# Mutational analysis of a minibinder against a DUF3888 domain-containing protein

The target is a DUF3888 domain-containing protein from Paenibacillaceae.

Target sequence: MIYSKWAYGTVFVCTLLFAPQVSAATADLPCQRAILTLLAPEIQAQVGNYYKDKLTETPTFAPFLGGNRLEIESFSSHLDVVVTVIPYVGPHLSVGKDRMTFRIDNTGKVIAESYAHIEDINLPPNWKHIRK

Starting binder sequence: SEEDEENIEYLLEMIGYAAELLKQVKELKENGGSEEEINKLRKDLKKIFKFIKDLLKNNKHLDPYDDQVEELREIFKELFGEDPDDEDDDDDDQ

This is the structural model for those sequences.
């Protein structure tokens, strides 16, 4: 008699411990685009600085095209925002893949903390003169 | 060949960019977007169509993509009332 109440209690505890994990589909693609668009002047400045001695033209990036990646880590005093972009020249000919980190403090100041060149992307033969 | 595969990749990439930019122009026109932003996209699209035209001219085996490219060119004509091949009066040299 008493142990059947314990058996029910044990089942409820085990059921709660194995509750299904709900995996939310990412719904932050518009948020990623918004953040990339708002950061675009800072991103462009970093891209321009890296490529100024490597290309005869300053590449740009498109926050609305695929290939961009955004990762955010939140701290009490700031956000670390890691951005990966694919800069391009001319008719959107990709030149590379680059990663950079921005610190955004609680007053909204943005500081560029790091820049990493991940890889070069080959240009077609009639555009190879763009590389220094 | 490897050169043919690279040219196909460039062509597909440029078709995708052109399609995205045409979609943005349509949305900006429908929502009262700035003429400056629309004109920038128009100029970017002309550069893309010139690249595609030169690529197809030099690579006739890419004919299967002609219908896709012509569809995008017709959308450009509908949106801007001009041929994408027409030279701009205030062109890239300025």

All structures and binding outcomes described here are computed predictions, not measurements.

## Round 1: Phe51Ile

Phe51Ile replaces an aromatic ring in helix 2 of the binder with a smaller, branched side chain. The parent (the best design so far, here the starting sequence) has no reliable placement on the target, so its contacts are unknown. The mutation is predicted to weaken binding and is discarded. The variant cannot be placed either, leaving the loss unexplained.

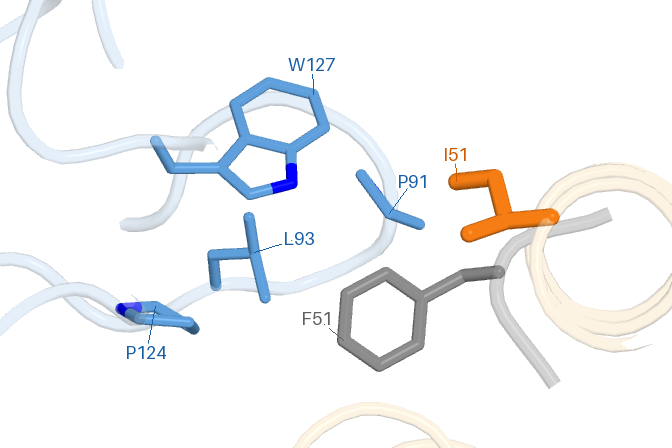
Phe51Ile with target Pro91, Leu93, Pro124 and Trp127; close-ups show the old side chain in gray, the new one in orange and target residues in blue. Dashes in these pictures mark polar contacts in a single prediction; only those that persist from model to model count as bonds in the text.

## Round 2: Glu20Arg and Phe51Tyr

Glu20Arg reverses a charge in binder helix 1, and Phe51Tyr adds a hydroxyl in helix 2. Neither original residue has assignable contacts. When introduced together, the mutations are predicted to impair binding, and the parent stays. The binding mode remains uncertain, and their effects cannot be separated.

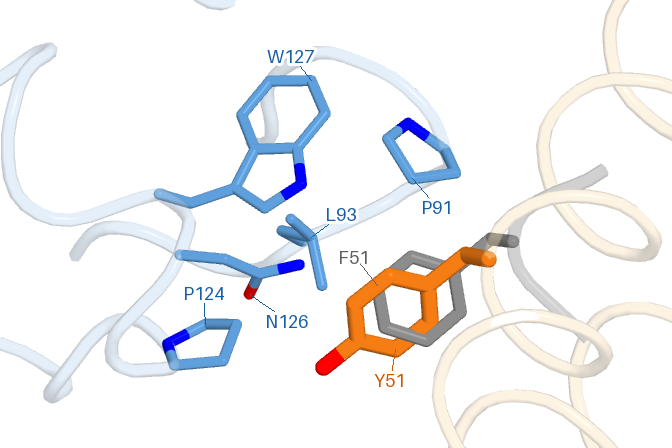
Phe51Tyr with target Pro91, Leu93, Pro124, Asn126 and Trp127.

## Round 3: Glu13Tyr and Gln24Tyr

Glu13Tyr and Gln24Tyr put aromatic rings in place of polar helix 1 residues whose partners are unknown. The pair leaves the binder's modelled hold looser than the parent's and is dropped. No dependable complex emerges to show why.

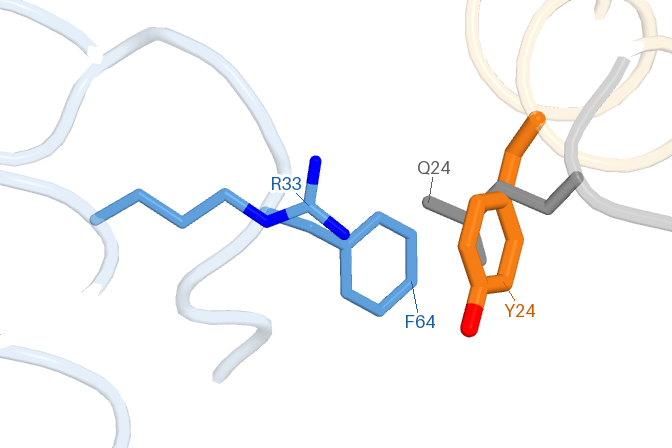
Gln24Tyr with target Arg33 and Phe64.

## Round 4: Lys47Trp

Lys47Trp exchanges a flexible, positively charged helix 2 residue, with no established contacts, for a bulky indole. In summary, the prediction is a setback, and the binder keeps Lys47. The variant's position on the target is too uncertain to suggest a cause.

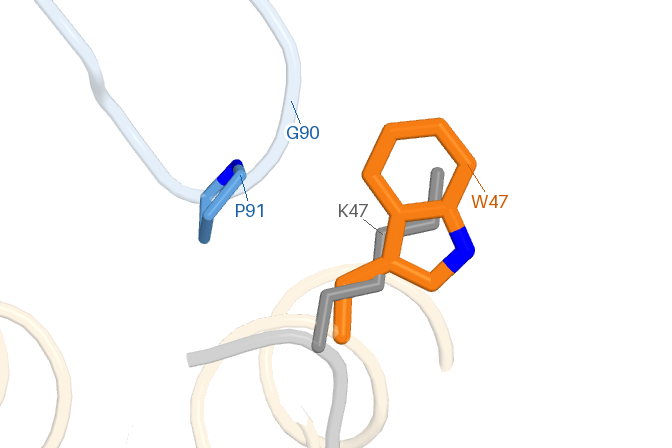
Lys47Trp with target Gly90 and Pro91.

## Round 5: Tyr10Trp

Tyr10Trp enlarges an aromatic residue in binder helix 1 whose contacts in the parent are unresolved. On balance, predicted binding is about the same, and the parent is retained.

The variant does, however, adopt a defined pose, with its Trp10 against target Leu123 and Pro124. A broad indole plausibly suits these nonpolar loop residues, although the contact brings no clear advantage here.

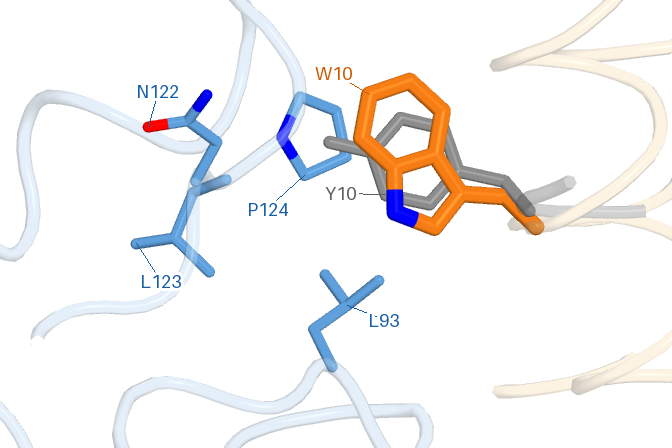
Tyr10Trp with target Leu93, Asn122, Leu123 and Pro124.

## Round 6: Tyr10Phe

Tyr10Phe removes the hydroxyl from the same binder tyrosine, still without known partners. Its effect is to lower predicted affinity, and it is not kept. The variant has no trustworthy pose, so a role for the hydroxyl, through either polarity or added reach, is only an inference.

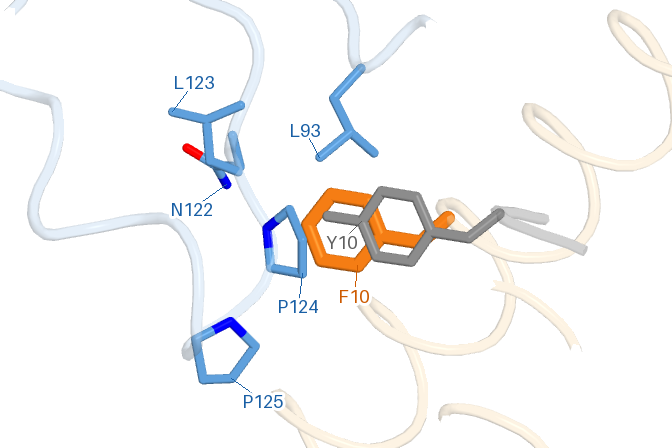
Tyr10Phe with target Leu93, Asn122, Leu123, Pro124 and Pro125.

## Round 7: Leu21Gln

Leu21Gln puts a polar amide at a hydrophobic helix 1 position whose contacts are undetermined. The mutation weakens computed binding, and the binder keeps Leu21. Lost nonpolar surface could be responsible, but no reliable complex is available to support this.

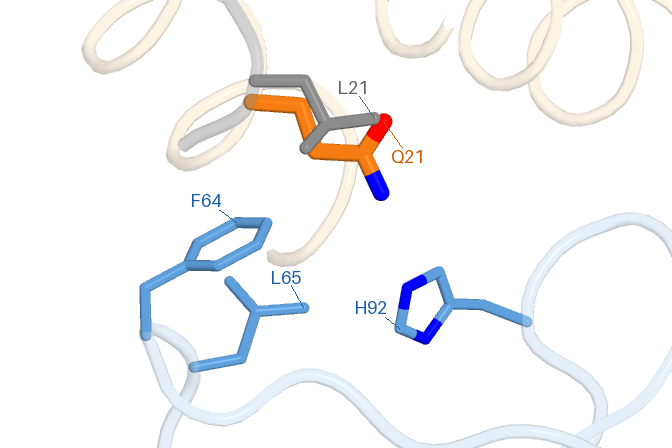
Leu21Gln with target Phe64, Leu65 and His92.

## Round 8: Tyr10Ile

Tyr10Ile substitutes a short, branched side chain for the helix 1 tyrosine, whose contacts remain unassigned. In this binder, the mutation is expected to impair binding and is rejected. The variant cannot be positioned with confidence. Since isoleucine and phenylalanine both fall behind tyrosine while tryptophan matches it, the position may prefer a large aromatic side chain with a polar group.

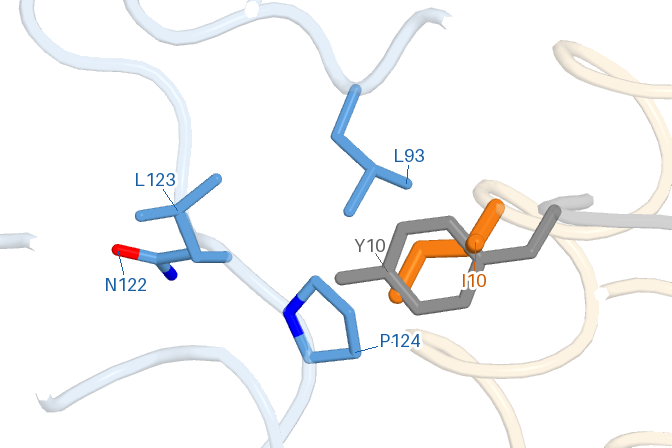
Tyr10Ile with target Leu93, Asn122, Leu123 and Pro124.

## Round 9: Met14His

Met14His replaces a flexible thioether in helix 1, with no identifiable partners, by an imidazole ring. The mutation leaves the binder's predicted hold tighter than the parent's, and the variant becomes the new parent.

The complex now has a defined pose, in which binder His14 hydrogen-bonds to the backbone of target Pro91 and His92. Loops often leave backbone groups free to pair with a side chain, and methionine is a poor partner for them. Because hydrogen bonds are directional, histidine probably helps fix the binder's position along this loop.

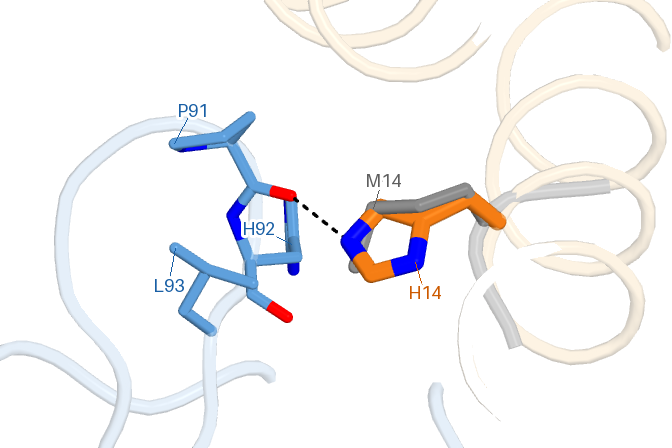
Met14His with target Pro91, His92 and Leu93.

## Round 10: Tyr10Trp, Gln24Leu and Asp44Met

Tyr10Trp and Gln24Leu in helix 1 are combined with Asp44Met in helix 2. In the parent, Tyr10 rests against target Leu93 and Pro124 and hydrogen-bonds to the backbone of target Asn122. Binder Gln24 touches target Phe64, while binder Asp44 has no persistent partner. Overall, the prediction is an improvement, and all three mutations are carried forward.

The pose shifts. Binder Trp10 lies against target Leu123 and Pro124, Leu24 against target Phe64, and Met44 against target Pro91. Binder Tyr17 and Glu20 lose their contacts with target Leu65 and Phe64, respectively. Leucine and methionine probably match the nonpolar target rings better than an amide and a carboxylate do. No single mutation can be credited, however, and Tyr10Trp alone is neutral in the starting design.

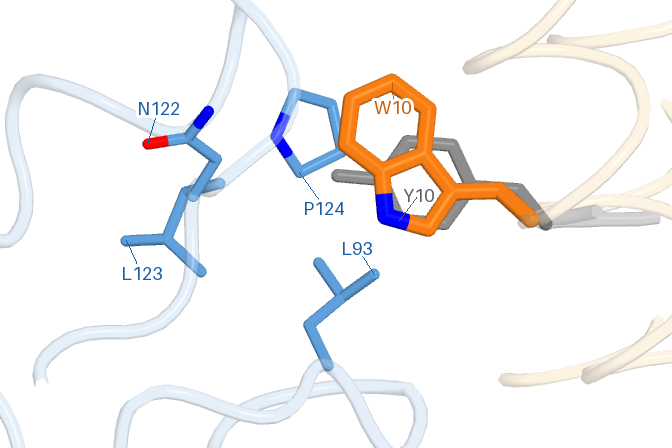
Tyr10Trp with target Leu93, Asn122, Leu123 and Pro124.

## Round 11: Leu21Ile and Phe51Asp

Leu21Ile moves the branch point of a helix 1 side chain that touches target Phe64 and Leu65. Phe51Asp puts a carboxylate in place of the helix 2 ring that sits against target Pro91, Leu93 and Pro124. The net result is far poorer predicted binding, and both are discarded.

The binder no longer has a reliable placement. Aspartate would be costly to strip of water against this nonpolar patch, and a need for a hydrophobic ring would also fit the losses with isoleucine and tyrosine in rounds 1 and 2. Leu21Ile may nevertheless contribute.

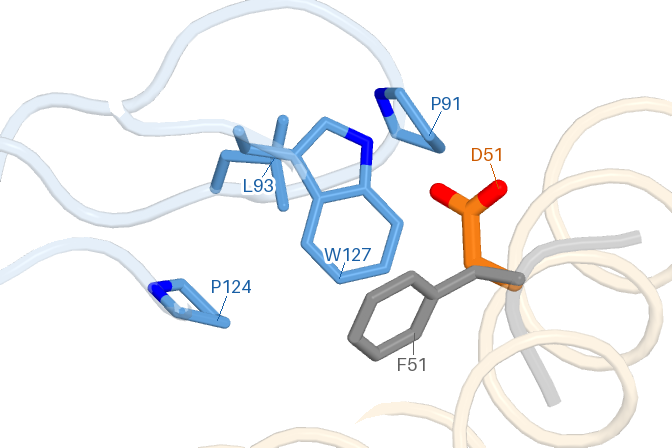
Phe51Asp with target Pro91, Leu93, Pro124 and Trp127.

## Round 12: Tyr17Ser, Glu20Asp and Ile48Leu

Tyr17Ser and Glu20Asp shorten helix 1 residues that contact target His92 and Leu65, respectively. Ile48Leu reshapes a helix 2 residue that touches target Pro91. Their joint effect is to lower predicted affinity sharply, and the parent stands.

The variant lacks a dependable pose. The shorter side chains may fail to reach the target, and leucine may fit the proline differently, but their shares of the loss are unknown.

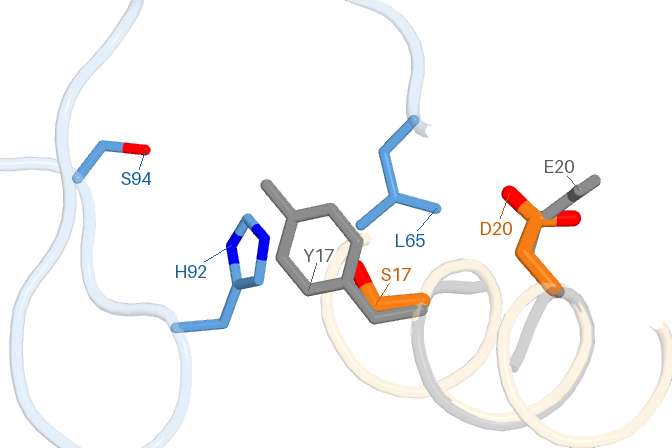
Tyr17Ser and Glu20Asp with target Leu65, His92 and Ser94, the variant superposed on the parent's pose.

## Round 13: Gln94Asn

Gln94Asn shortens the binder's C-terminal residue, which lies in a loop and makes no lasting contact with the target. The mutation has essentially no effect on predicted binding and is not adopted. Asparagine likewise finds no steady partner, which probably explains the tolerance.

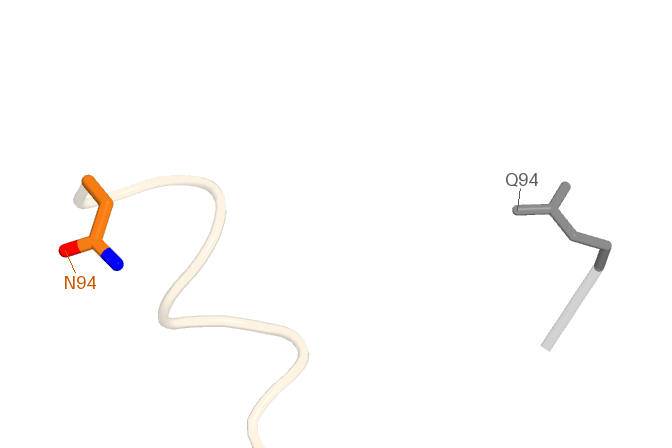
Gln94Asn, with the parent superposed on the variant's pose and no target residue close enough to draw.

## Round 14: Leu21Tyr and Gln94Asn

Leu21Tyr introduces a phenol ring where helix 1 meets target Phe64 and Leu65, and Gln94Asn again alters the binder's unengaged terminus. When introduced into the parent, the pair is predicted to improve binding greatly, and both are carried forward.

The pose shifts, and binder Tyr21 retains the packing against target Phe64 and Leu65 while adding a hydrogen bond to target His92. Binder Asn94 remains unengaged and is neutral alone in the same parent, so the gain is attributable to Leu21Tyr. Tyrosine appears to suit this mixed surface by offering a ring to the nonpolar residues and a hydroxyl to the histidine. Neither glutamine nor isoleucine, tried here earlier, offers that combination.

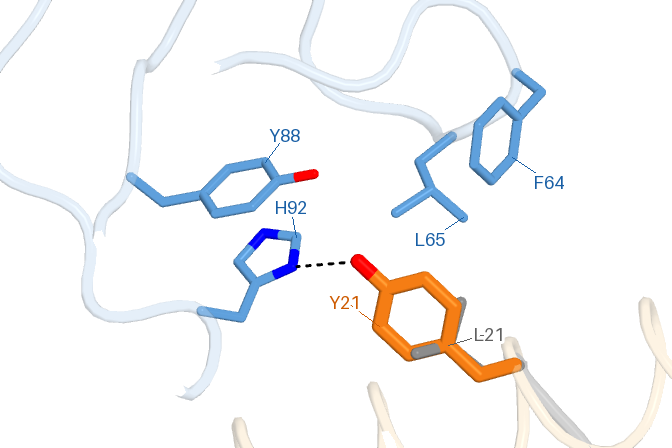
Leu21Tyr with target Phe64, Leu65, Tyr88 and His92, the Leu21 binder superposed on the variant's pose.

## Round 15: His14Arg, Met44Asp and Asp66Lys

His14Arg changes the helix 1 residue bonded to the backbone of target Pro91 and His92. Met44Asp reverts the helix 2 residue lying against target Pro91, and Asp66Lys reverses a helix 3 charge that has no regular target contact. Together they leave the modelled hold looser than the parent's, and none is kept.

Binder Arg14 preserves the backbone hydrogen bonding, whereas Asp44 and Lys66 make no stable contact. As the pose shifts, binder Lys47 meets target Gly90 and binder Tyr21 leaves target Phe64. Loss of the methionine's packing is a plausible cause, consistent with round 10, but it is not tested alone.

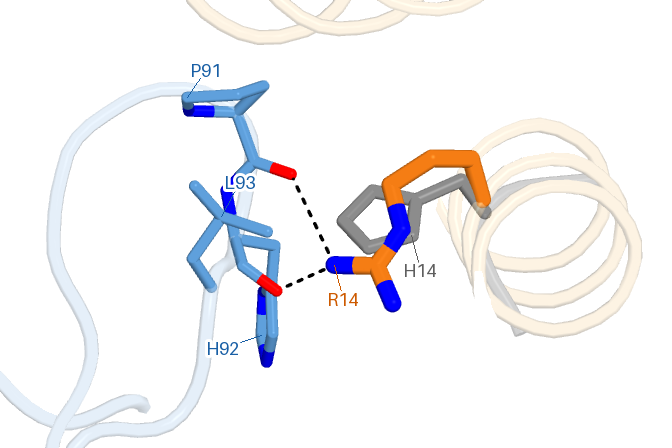
His14Arg with target Pro91, His92 and Leu93.

## Round 16: Lys23Ala and Glu27Asp

Lys23Ala and Glu27Asp trim charged residues of binder helix 1, neither of which consistently touches the target. In summary, the predicted change is neutral, and the parent remains.

The new side chains also lack steady partners. Binder Tyr21 loses its contact with target Phe64 at no evident cost, suggesting that this contact is not the main source of the tyrosine's benefit.

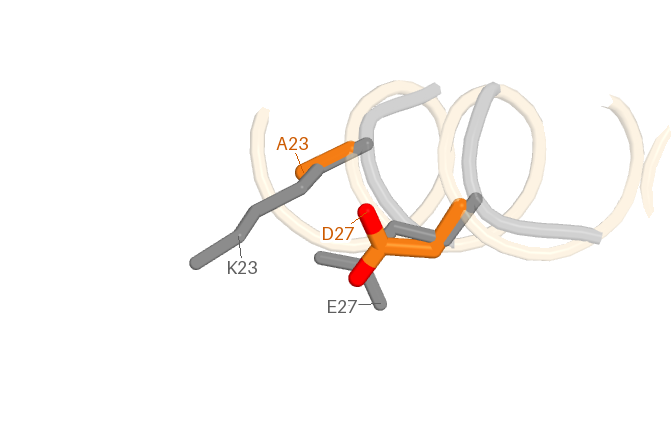
Lys23Ala and Glu27Asp, with no target residue near enough to show.

## Round 17: Glu27Asp, Gln68Ile and Asp86Val

Glu27Asp in helix 1 accompanies Gln68Ile in helix 3 and Asp86Val in a binder loop. None of the original residues has a sustained target contact. On balance, computed binding is unaffected, and the mutations are set aside. The replacements form no lasting contacts either, so hydrophobic surface added at these sites appears to go unused.

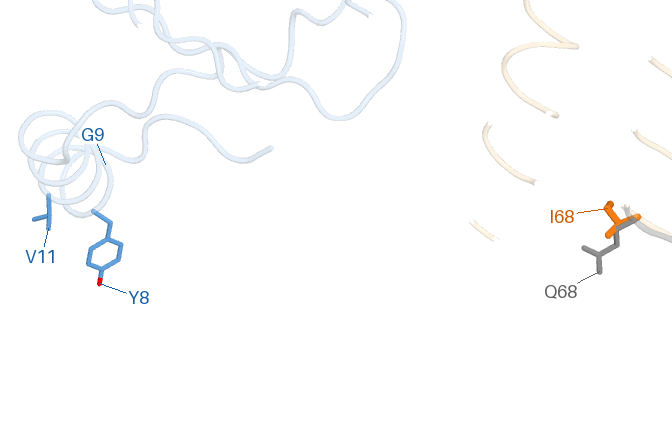
Gln68Ile with target Tyr8, Gly9 and Val11.

## Round 18: Glu27Asp

Glu27Asp, now alone, shortens this unengaged helix 1 residue while preserving its charge. The mutation keeps predicted affinity about the same and is not retained. Binder Asp27 again has no steady target partner, in agreement with rounds 16 and 17.

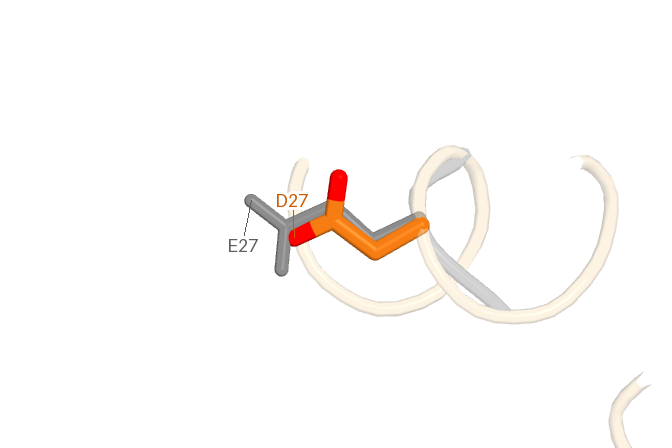
Glu27Asp, with no target residue close enough to draw.

## Round 19: Glu87Pro

Glu87Pro removes a charge and restricts the backbone in the binder's acidic C-terminal loop, where the glutamate has no persistent target contact. The mutation has no appreciable effect on predicted binding, and the parent is kept. Proline does not engage the target either, suggesting that this position matters little to the interface.

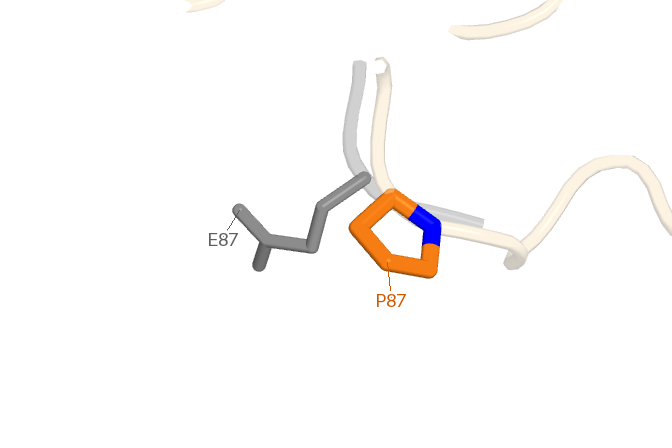
Glu87Pro, with no target residue near enough to show.

## Final design and preferences of the target

The best design is the round 14 variant, which carries Tyr10Trp, Met14His, Leu21Tyr, Gln24Leu, Asp44Met and Gln94Asn. Its predicted binding is far better than that of the starting design, and its interface is modelled with confidence.

Final binder sequence: SEEDEENIEWLLEHIGYAAEYLKLVKELKENGGSEEEINKLRKMLKKIFKFIKDLLKNNKHLDPYDDQVEELREIFKELFGEDPDDEDDDDDDN

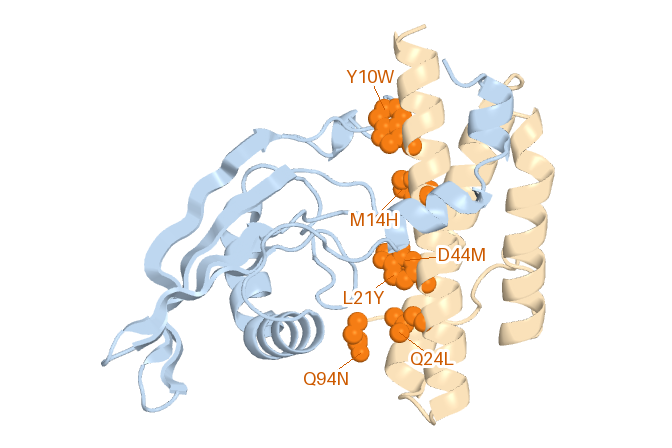
The final complex, with the target in pale blue, the binder in pale orange and side chains that differ from the start as orange spheres.

The predictions favor a binder whose first two helices cover the target's nonpolar loop residues and supply well-placed hydrogen bonds. The best-supported choices are histidine at binder position 14, bonding to the backbone of target Pro91 and His92, and tyrosine at position 21, lying against target Phe64 and Leu65 while bonding to target His92.

Elsewhere in helix 1, the predictions favor tyrosine or tryptophan at position 10, where the final tryptophan covers target Leu123, Pro124 and Pro125. Binder Tyr17, Glu20 and Leu24 lie against target His92, Leu65 and Phe64, respectively, and binder Glu6, never mutated, hydrogen-bonds to target Asn122. In helix 2, nonpolar surface appears to be preferred: binder Met44, Lys47 and Ile48 gather around target Pro91, and binder Phe51 spans target Pro91, Leu93 and Pro124. The preferences at positions 17, 20, 24, 44 and 48 are less certain because they rest on combined mutations.

The predictions disfavor phenylalanine or isoleucine at binder position 10, glutamine at 21, tryptophan at 47 and isoleucine at 51. Combined mutations also argue against aspartate at 44 or 51 and against shortening residues 17 and 20. The changes tried outside the interface bring no predicted gain, so the favored approach is to preserve the aromatic and aliphatic packing on the target's loops and to place polar groups where the target offers a hydrogen-bonding partner.